Nanobody mutations against a class I cytochrome c

Target, cytochrome c class I from Betaproteobacteria: MKKALALAGILLLGMAAYGPARAEADAEAARALAKRNDCFKCHAIDKTKKGPAYARVAARLKTKPDAVAVIVEHITAGHMVQLPDGTDEKHPIIDTKDPDELSNLALWILSL

Starting nanobody, numbered sequentially along the chain: EVQLVESGGGLVQAGGSLRLSCVASGIDIDEDALAWYRQPPGNERDWVATIMGDSTKYADSVKGRFTVSRDNAKNTLYLQMNSLEPEDTATYYCWDFDPNIWGQGTLVTVSS

Here is the predicted structure of the unmutated complex.
Amino acid sequence: MKKALALAGILLLGMAAYGPARAEADAEAARALAKRNDCFKCHAIDKTKKGPAYARVAARLKTKPDAVAVIVEHITAGHMVQLPDGTDEKHPIIDTKDPDELSNLALWILSL
Amino acid sequence: EVQLVESGGGLVQAGGSLRLSCVASGIDIDEDALAWYRQPPGNERDWVATIMGDSTKYADSVKGRFTVSRDNAKNTLYLQMNSLEPEDTATYYCWDFDPNIWGQGTLVTVSS
């Protein structure tokens, strides 16, 4: 179950000492980056296509402390990936090197 | 941990049948792509069949003789092998597309 993204800026009450334990994703920005990079041609949220469903990736990686780094590495390195039909293909390289954009997309995928 | 465990291999006469099983643990195979591969003695590992959703695909060498299926409630992938030929002799591996995990293999020997 994916809870809605927590709204950071409005929660600055007297509990500010705790701060967010985890940065929240800007979902609109993440979706725009994914769309610009044609991610949805191969990925759906709930169904495996040419690439795995994002929800399946999120469920697997949520328990790993390096989950964001794993996703960022996967979308920037251009590794060969084995497709469900037994062939190999180079994973597309995302069109940005901006670490904030990369981590935001990774966080959004992990929220799914 | 995520594991795939194959079973059902053995010695069988040409023309015979075997059913292989691959039990997954630590992951849910629903909405995943799963495949069978085989490695003949002294040769490279070859793709045999893939199941993804309701779609199945087969290598030409096994079409009409082999059937891949799955039981999501038992978290199990199957390969029904009919009309076996000596050329089907191989170690058969179960493969899970995401997170790209292999089983340890089960040996099938088809004697003439």
């Amino acid at each position: 179950m994916k809870k809605a993204l927590a709204l950071a800026g409005i929660l600055l009450l007297g509990m500010a000492a705790y701060g967010p334990a985890r940065a929240e994703a800007d979902a609109e920005a993440a979706r725009a980056l994914a769309k610009r990079n044609d991610c949805f041609k191969c990925h759906a949220i709930d169904k495996t296509k040419k690439g795995p469903a994002y929800a399946r990736v999120a469920a697997r990686l949520k328990t790993k402390p390096d989950a964001v780094a794993v996703i960022v590495e996967h979308i920037t390195a251009g590794h060969m990936v084995q497709l469900p039909d037994g062939t190999d293909e180079k994973h597309p390289i995302i069109d940005t090197k901006d670490p904030d954009e990369l981590s935001n997309l990774a966080l959004w995928i992990l929220s799914l | 941990e995520v594991q795939l465990v194959e079973s059902g291999g053995g010695l069988v006469q040409a023309g015979g049948s075997l059913r292989l099983s691959c039990v997954a643990s630590g992951i849910d195979i629903d909405e995943d792509a799963l495949a069978w591969y085989r490695q003949p003695p002294g040769n490279e590992r070859d793709w045999v069949a893939t199941i993804m959703g309701d779609s199945t695909k087969y290598a030409d060498s096994v079409k009409g003789r082999f059937t891949v299926s799955r039981d999501n409630a038992k978290n199990t992938l199957y390969l029904q092998m009919n009309s076996l030929e000596p050329e089907d002799t191989a170690t058969y591996y179960c493969w899970d597309f995401d997170p790209n995990i292999w089983g340890q293999g089960t040996l099938v020997t088809v004697s003439s």

All structures and binding effects described here are computed, and none has been measured.

Candidate 1. Changing Asp96 to Gly and Phe97 to Pro, both in the nanobody's CDR3, gives a far poorer predicted binder. In the starting design, which is the first parent, Asp96 forms a salt bridge with target Arg56, and Phe97 rests against target Thr48, Gly51, Pro52, Leu83 and Pro84. The candidate has no reliable modelled placement. It gives up a charge and a broad aromatic surface while altering backbone flexibility, and any of these could be responsible.

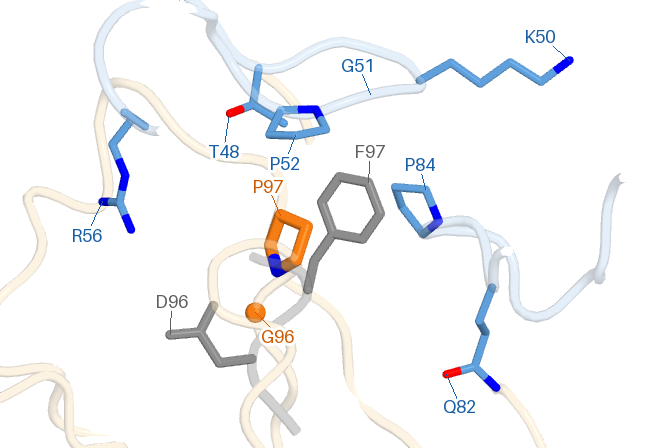
Phe97 to Pro and Asp96 to Gly near target Pro52, Arg56 and Pro84, with old side chains in gray, new ones in orange and target residues in blue. In every panel, a dashed line is a polar contact in that particular model; the discussion ignores those that don't recur across predictions.

Candidate 2. Glu31 to Asn with Asp32 to Tyr, in CDR1, is expected to reduce affinity. The parent's Glu31 makes a backbone hydrogen bond to target Thr48, while Asp32 lies against target Arg56 and forms a salt bridge with it. Tyrosine cannot supply that negative charge, a plausible cost, although the mutations act together and the new complex is too uncertain to inspect.

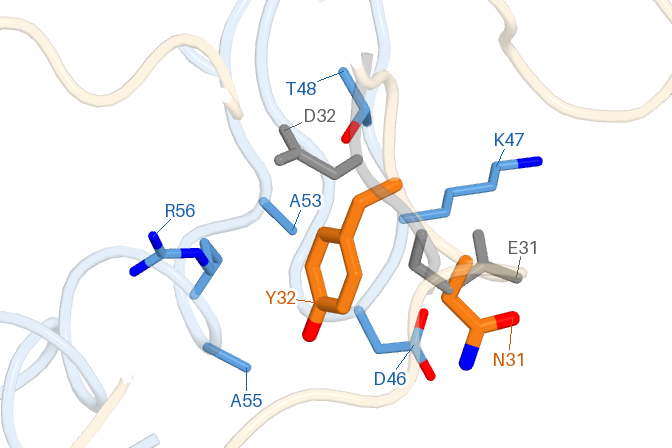
Asp32 to Tyr and Glu31 to Asn, shown with target Lys47, Thr48 and Arg56.

Candidate 3. With Asp30 to Ser in CDR1 and Lys57 to Met in CDR2, the nanobody is a poorer predicted binder. Both original residues are peripheral: Asp30 grazes target Arg56, and Lys57 grazes target Asp85. Each mutation removes a charge near an opposite one, but such faint contacts explain little, and no dependable binding geometry emerges.

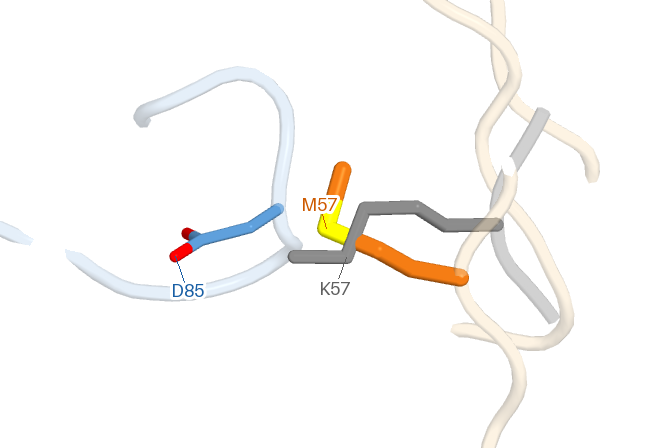
Lys57 to Met beside target Asp85.

Candidate 4. Asp30 to Glu and Asp98 to Gln, the latter in CDR3, leave predicted affinity about the same, so the parent stays. Glu30 makes no lasting contact. Asp98 forms salt bridges with target Arg56 and Arg60; Gln98 instead lies against both and hydrogen bonds to Arg60, keeping the contact with target Pro52 and the backbone hydrogen bond to Arg56. The nanobody's Asp32 also gains a hydrogen bond to target Thr48. Position 98 apparently can do without a charge when other contacts compensate.

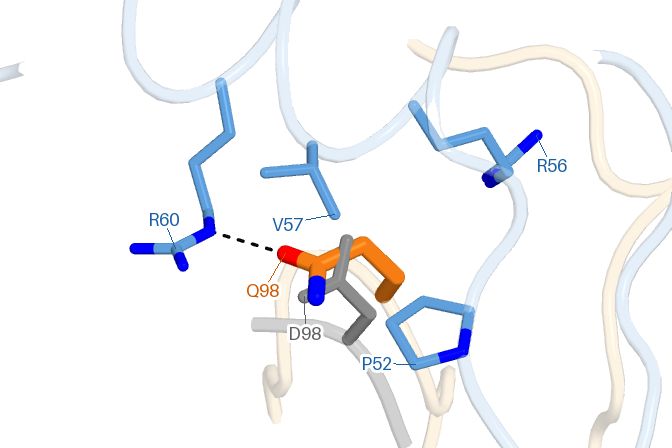
Asp98 to Gln among target Pro52, Arg56, Val57 and Arg60.

Candidate 5. The single mutation Phe97 to His makes a better predicted binder and becomes the parent. Histidine keeps the ring's contacts with target Gly51, Pro52 and Pro84, loses those with Thr48 and Leu83, and adds a hydrogen bond to the backbone of target Lys50. A flat ring containing nitrogen can both cover a loop surface and satisfy an exposed backbone group, which probably accounts for the gain.

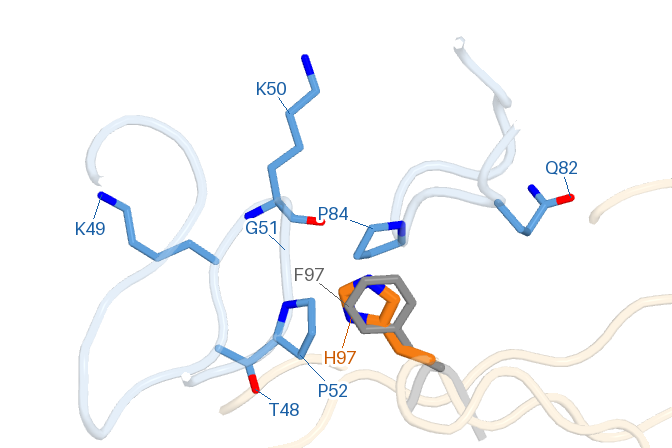
Phe97 to His with target Lys50, Gly51, Pro52 and Pro84.

Candidate 6. Lengthening two CDR1 acids, Asp28 to Glu and Asp32 to Glu, is expected to reduce affinity sharply. Locally, little changes: residue 28 keeps its backbone hydrogen bond to target Arg56, and residue 32 keeps its packing and salt bridge there. In CDR3, however, His97 loses its bond to the target's Lys50 backbone. The longer side chains may shift how the nanobody sits, though the contacts hardly explain so large a drop.

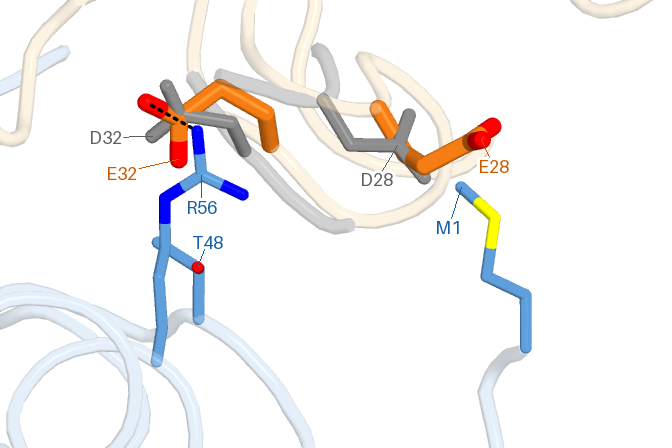
Asp32 to Glu and Asp28 to Glu near target Thr48 and Arg56.

Candidate 7. Asp32 to Met, on its own, yields a far poorer predicted binder. The parent's aspartate both touches target Arg56 and pairs with its charge; with methionine, the nanobody finds no convincing position on the target. Here the loss belongs to one residue. Together with candidates 2 and 6, it suggests that this site prefers a short, negatively charged side chain.

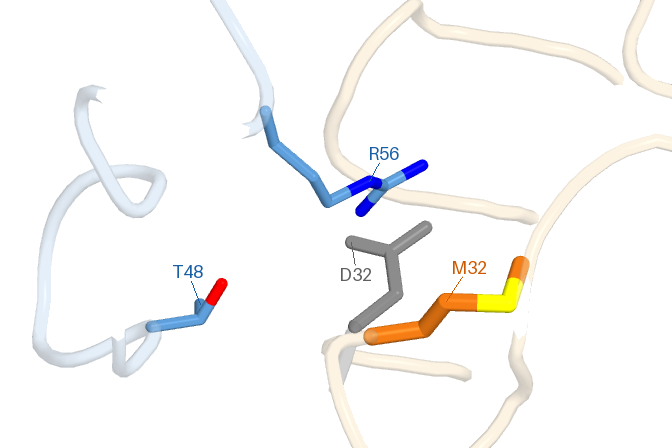
Asp32 to Met alongside target Thr48 and Arg56.

Candidate 8. His97 to Phe combined with Asp98 to Glu is expected to enhance affinity, and both mutations are carried forward. Phe97 gives up the bond to target Lys50 and regains contact with Thr48. Glu98 loses the salt bridge to target Arg56, keeps the one to Arg60, and extends its packing to target Val57 and Arg60. Elsewhere, Asp32 gains a hydrogen bond to target Thr48, and Trp95 in CDR3 leaves target Leu83. This candidate differs from the starting design only by Glu98, so its advantage over that design belongs to the glutamate, perhaps through a longer reach along the target's helix.

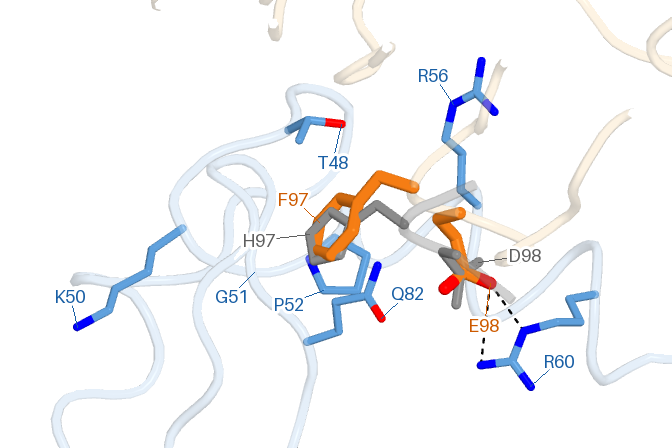
His97 to Phe and Asp98 to Glu with target Thr48, Pro52, Arg56 and Arg60.

Candidate 9. A far poorer predicted binder results from Pro99 to Phe in CDR3. Proline touches only target Arg60, whereas phenylalanine reaches Arg56 too. Glu98 gains packing and a hydrogen bond at target Thr48, and Trp95 recovers target Leu83. Against this, Asp32 loses its Thr48 hydrogen bond and its packing on Arg56, and Trp95 leaves target Pro84. Replacing a rigid proline may rearrange the loop at the expense of other contacts.

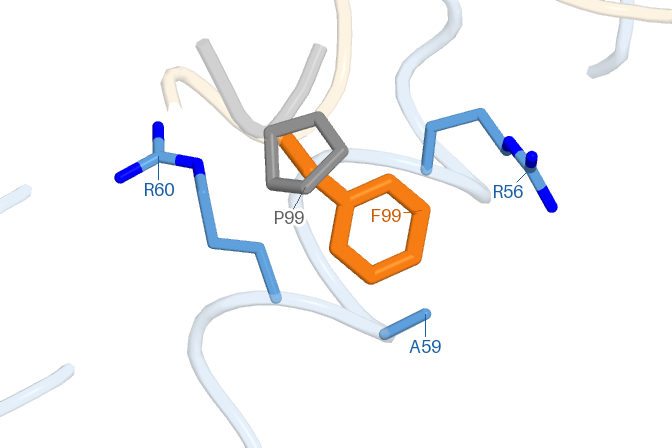
Pro99 to Phe beside target Arg56, Ala59 and Arg60.

Candidate 10. Glu98 to Asp and Asn100 to Asp, both in CDR3, are expected to reduce affinity greatly. The parent's Glu98 spans target Pro52, Arg56, Val57 and Arg60, while Asn100 has no persistent contact. No trustworthy complex is obtained. Shortening residue 98 undoes the earlier gain, and the added charge at 100 could disturb the loop, but the contacts do not settle how much each costs.

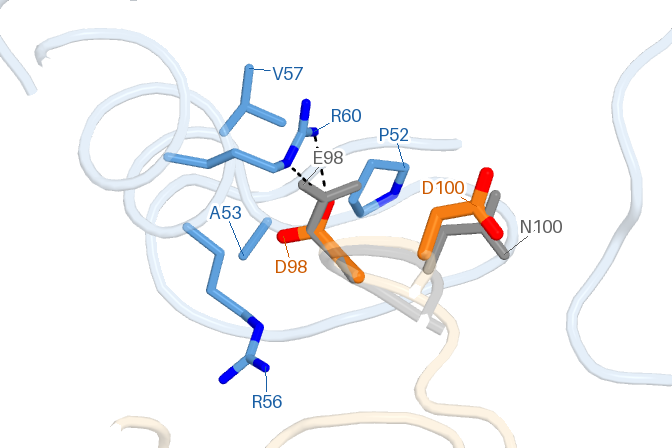
Glu98 to Asp and Asn100 to Asp near target Pro52, Arg56, Val57 and Arg60.

Candidate 11. Phe97 to Ile together with Glu98 to Pro produces a much poorer predicted binder, with no well-defined placement. Isoleucine is hydrophobic but lacks the flat face that Phe97 presents to target Gly51, Pro52 and Pro84. Proline removes the salt bridge to target Arg60 and constrains a backbone that hydrogen bonds to Arg56 in the parent. Either change could unseat CDR3.

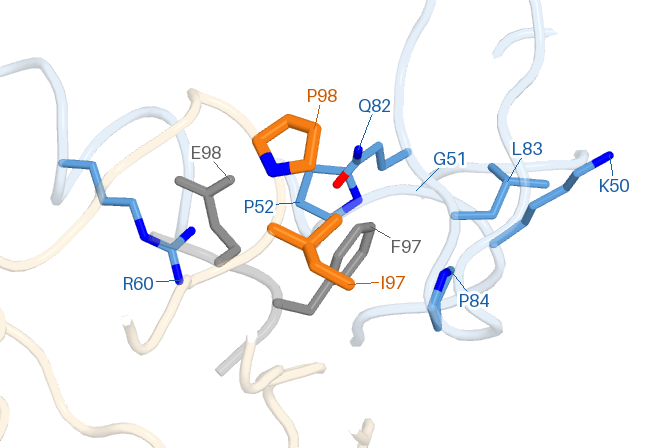
Phe97 to Ile and Glu98 to Pro with target Gly51, Pro52, Arg60 and Pro84.

Candidate 12. Pro99 to Ile is expected to reduce affinity by a wide margin. Like phenylalanine, isoleucine adds target Arg56 to the existing Arg60 contact, while Glu98 picks up target Thr48 and Trp95 regains target Leu83. CDR1 again pays: Glu31 and Asp32 lose their hydrogen bonds to Thr48, and Asp32 stops packing against Arg56. Two different replacements give a similar pattern, suggesting that in this parent the proline helps both loops engage together.

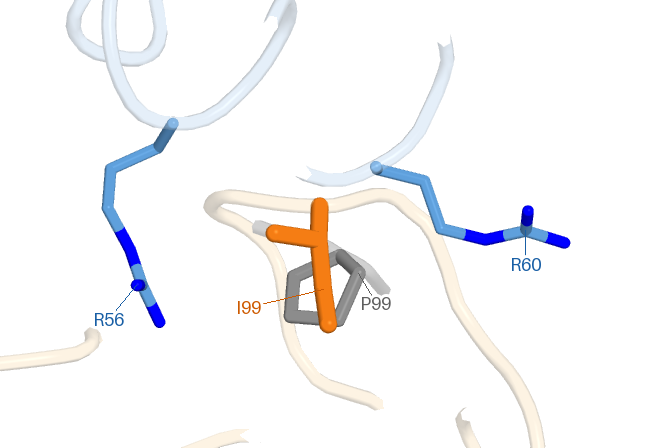
Pro99 to Ile next to target Arg56 and Arg60.

Candidate 13. The pair Lys57 to Asn and Trp95 to Phe makes the nanobody a far poorer predicted binder. Lys57 only brushes target Asp85, but Trp95 lies against target Gln82 and Pro84, a stretch the smaller phenylalanine may cover less well. That makes residue 95 the likelier cause, although neither mutation is tested alone and the new interface cannot be modelled with confidence.

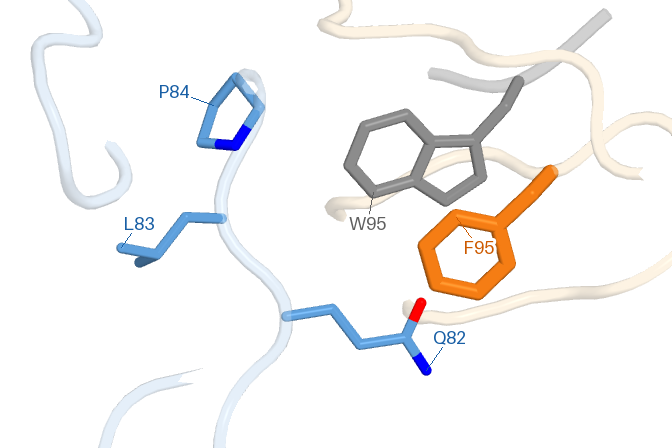
Trp95 to Phe by target Gln82, Leu83 and Pro84.

Candidate 14. Met52 to Leu in CDR2, along with Glu98 to Arg, is expected to reduce affinity severely. Met52 touches target Thr48 in the parent, and branched leucine may fit there differently. Arg98 replaces the acidic partner of target Arg60 with a positive charge close to both Arg56 and Arg60. Repulsion is a reasonable inference, but there is no credible complex in which to check it.

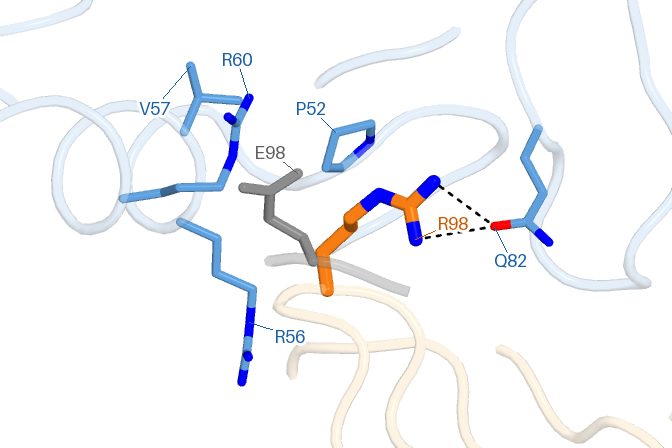
Glu98 to Arg among target Pro52, Arg56, Val57 and Arg60.

Candidate 15. Asp96 to Tyr with Phe97 to Ala is a far poorer predicted binder. Tyrosine cannot keep the salt bridge to target Arg56, and alanine is too small to cover target Thr48, Gly51, Pro52 and Pro84. The nanobody's placement is again uncertain. As in candidate 1, the acid and the ring disappear together, so their separate contributions remain unknown.

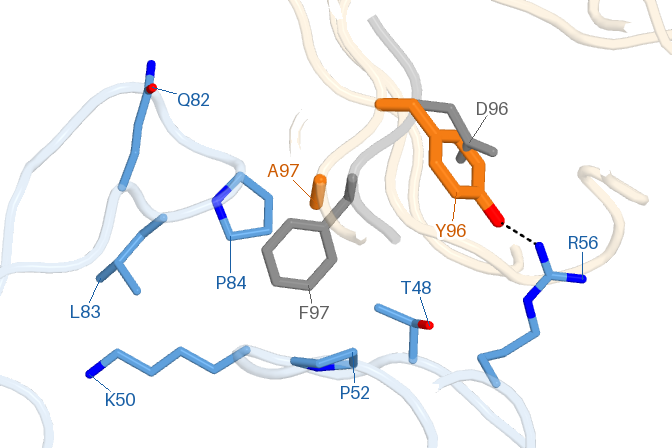
Phe97 to Ala and Asp96 to Tyr with target Thr48, Pro52, Arg56 and Pro84.

Candidate 16. Lys57 to Met plus Pro99 to Phe gives a better predicted binder, which becomes the parent. Where lysine only skims target Asp85, Met57 settles against Pro84 and Asp85. Phe99 extends from target Arg60 to Arg56 and Ala59. Glu98 trades its Arg60 salt bridge for a backbone hydrogen bond, and both packs against and hydrogen bonds to target Thr48. Glu31 and Asp32 lose their bonds to Thr48, and Asp32 its packing on Arg56. Only Met57 distinguishes this design from candidate 9, so it makes the difference when Phe99 is present, perhaps by steadying the other side of the interface. Candidate 3 cautions against assuming that it helps everywhere.

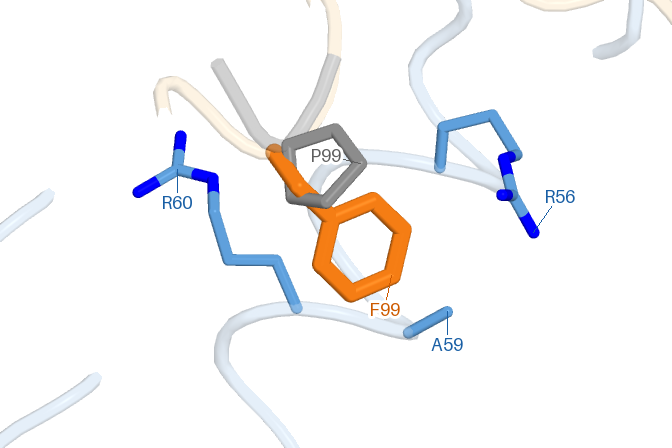
Pro99 to Phe with target Arg56, Ala59 and Arg60.

Candidate 17. Asp30 to Ser and Glu98 to Asp have no appreciable effect on predicted affinity, and neither is kept. Residue 30 stays clear of the target. Asp98 preserves the contacts with target Thr48, Pro52 and Arg56, exchanging the Arg60 hydrogen bond for one to the backbone of target Ala53. Phe97 gains target Leu83, while Ala33 loses target Pro84 and Phe99 loses Arg56. With no salt bridge to maintain, the length of residue 98 may now matter less.

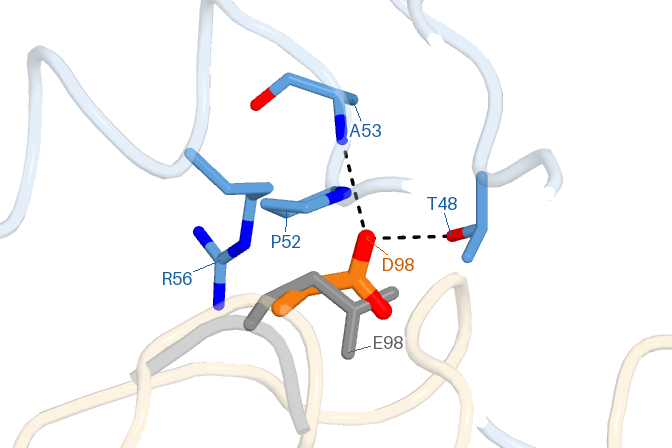
Glu98 to Asp near target Thr48, Pro52, Ala53 and Arg56.

Candidate 18. Ile27 to Val in CDR1 and Glu98 to Ile are expected to reduce affinity, so the parent stands. Residue 27 goes from no regular contact to a glancing one with target Arg56. Ile98 retains the packing and the backbone hydrogen bond to target Arg60, but its side chain cannot hydrogen bond to Thr48, and Phe99 loses target Ala59. The missing polar group is a plausible cause, though Val27 may contribute.

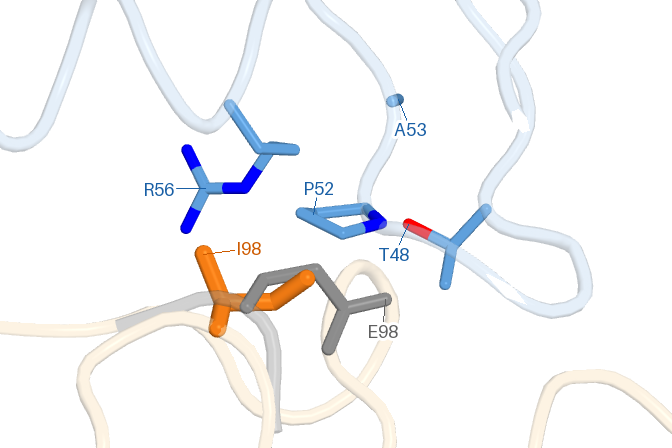
Glu98 to Ile beside target Thr48, Pro52, Ala53 and Arg56.

The best design is candidate 16, which carries Lys57 to Met, Asp98 to Glu and Pro99 to Phe. It is a far better predicted binder than the starting nanobody, and its modelled interface is moderately confident.

Final sequence: EVQLVESGGGLVQAGGSLRLSCVASGIDIDEDALAWYRQPPGNERDWVATIMGDSTMYADSVKGRFTVSRDNAKNTLYLQMNSLEPEDTATYYCWDFEFNIWGQGTLVTVSS

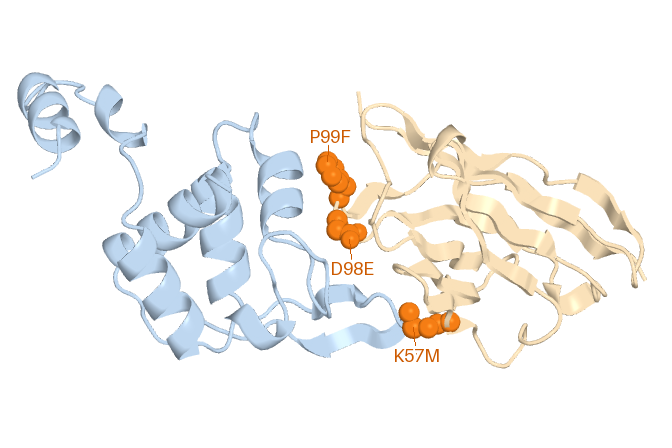
The whole final complex, with the target in pale blue, the nanobody in pale orange and the side chains that differ from the start as orange spheres.

The predictions favor a binder that pairs negative charge with the target's helical Arg56 while covering the loops around its Pro52 and Pro84. On the nanobody, that means a short acid at 32, a flat ring such as Phe or His at 97, and a residue able to hydrogen bond at 98, where Glu has the best support. Met57 against target Pro84 and Asp85 and Phe99 against target Arg56, Ala59 and Arg60 are favored as a pair. Trp95 and Asp96 look worth keeping, although they are only changed alongside other residues and Asp96 no longer shows its salt bridge in the final model. The nanobody's Tyr37, Trp47 and Thr50 hold the target's stretch from Gln82 to Gly86, and Ala33 and Met52 also touch Pro84; of these, only Met52 is ever varied.

The same predictions argue against lengthening the CDR1 acids together, neutralizing residue 32, removing the ring at 97, placing Arg, Pro or Ile at 98, or replacing Pro99 without Met57. Much of that evidence comes from paired mutations, so each preference is most dependable in the sequence where it appears.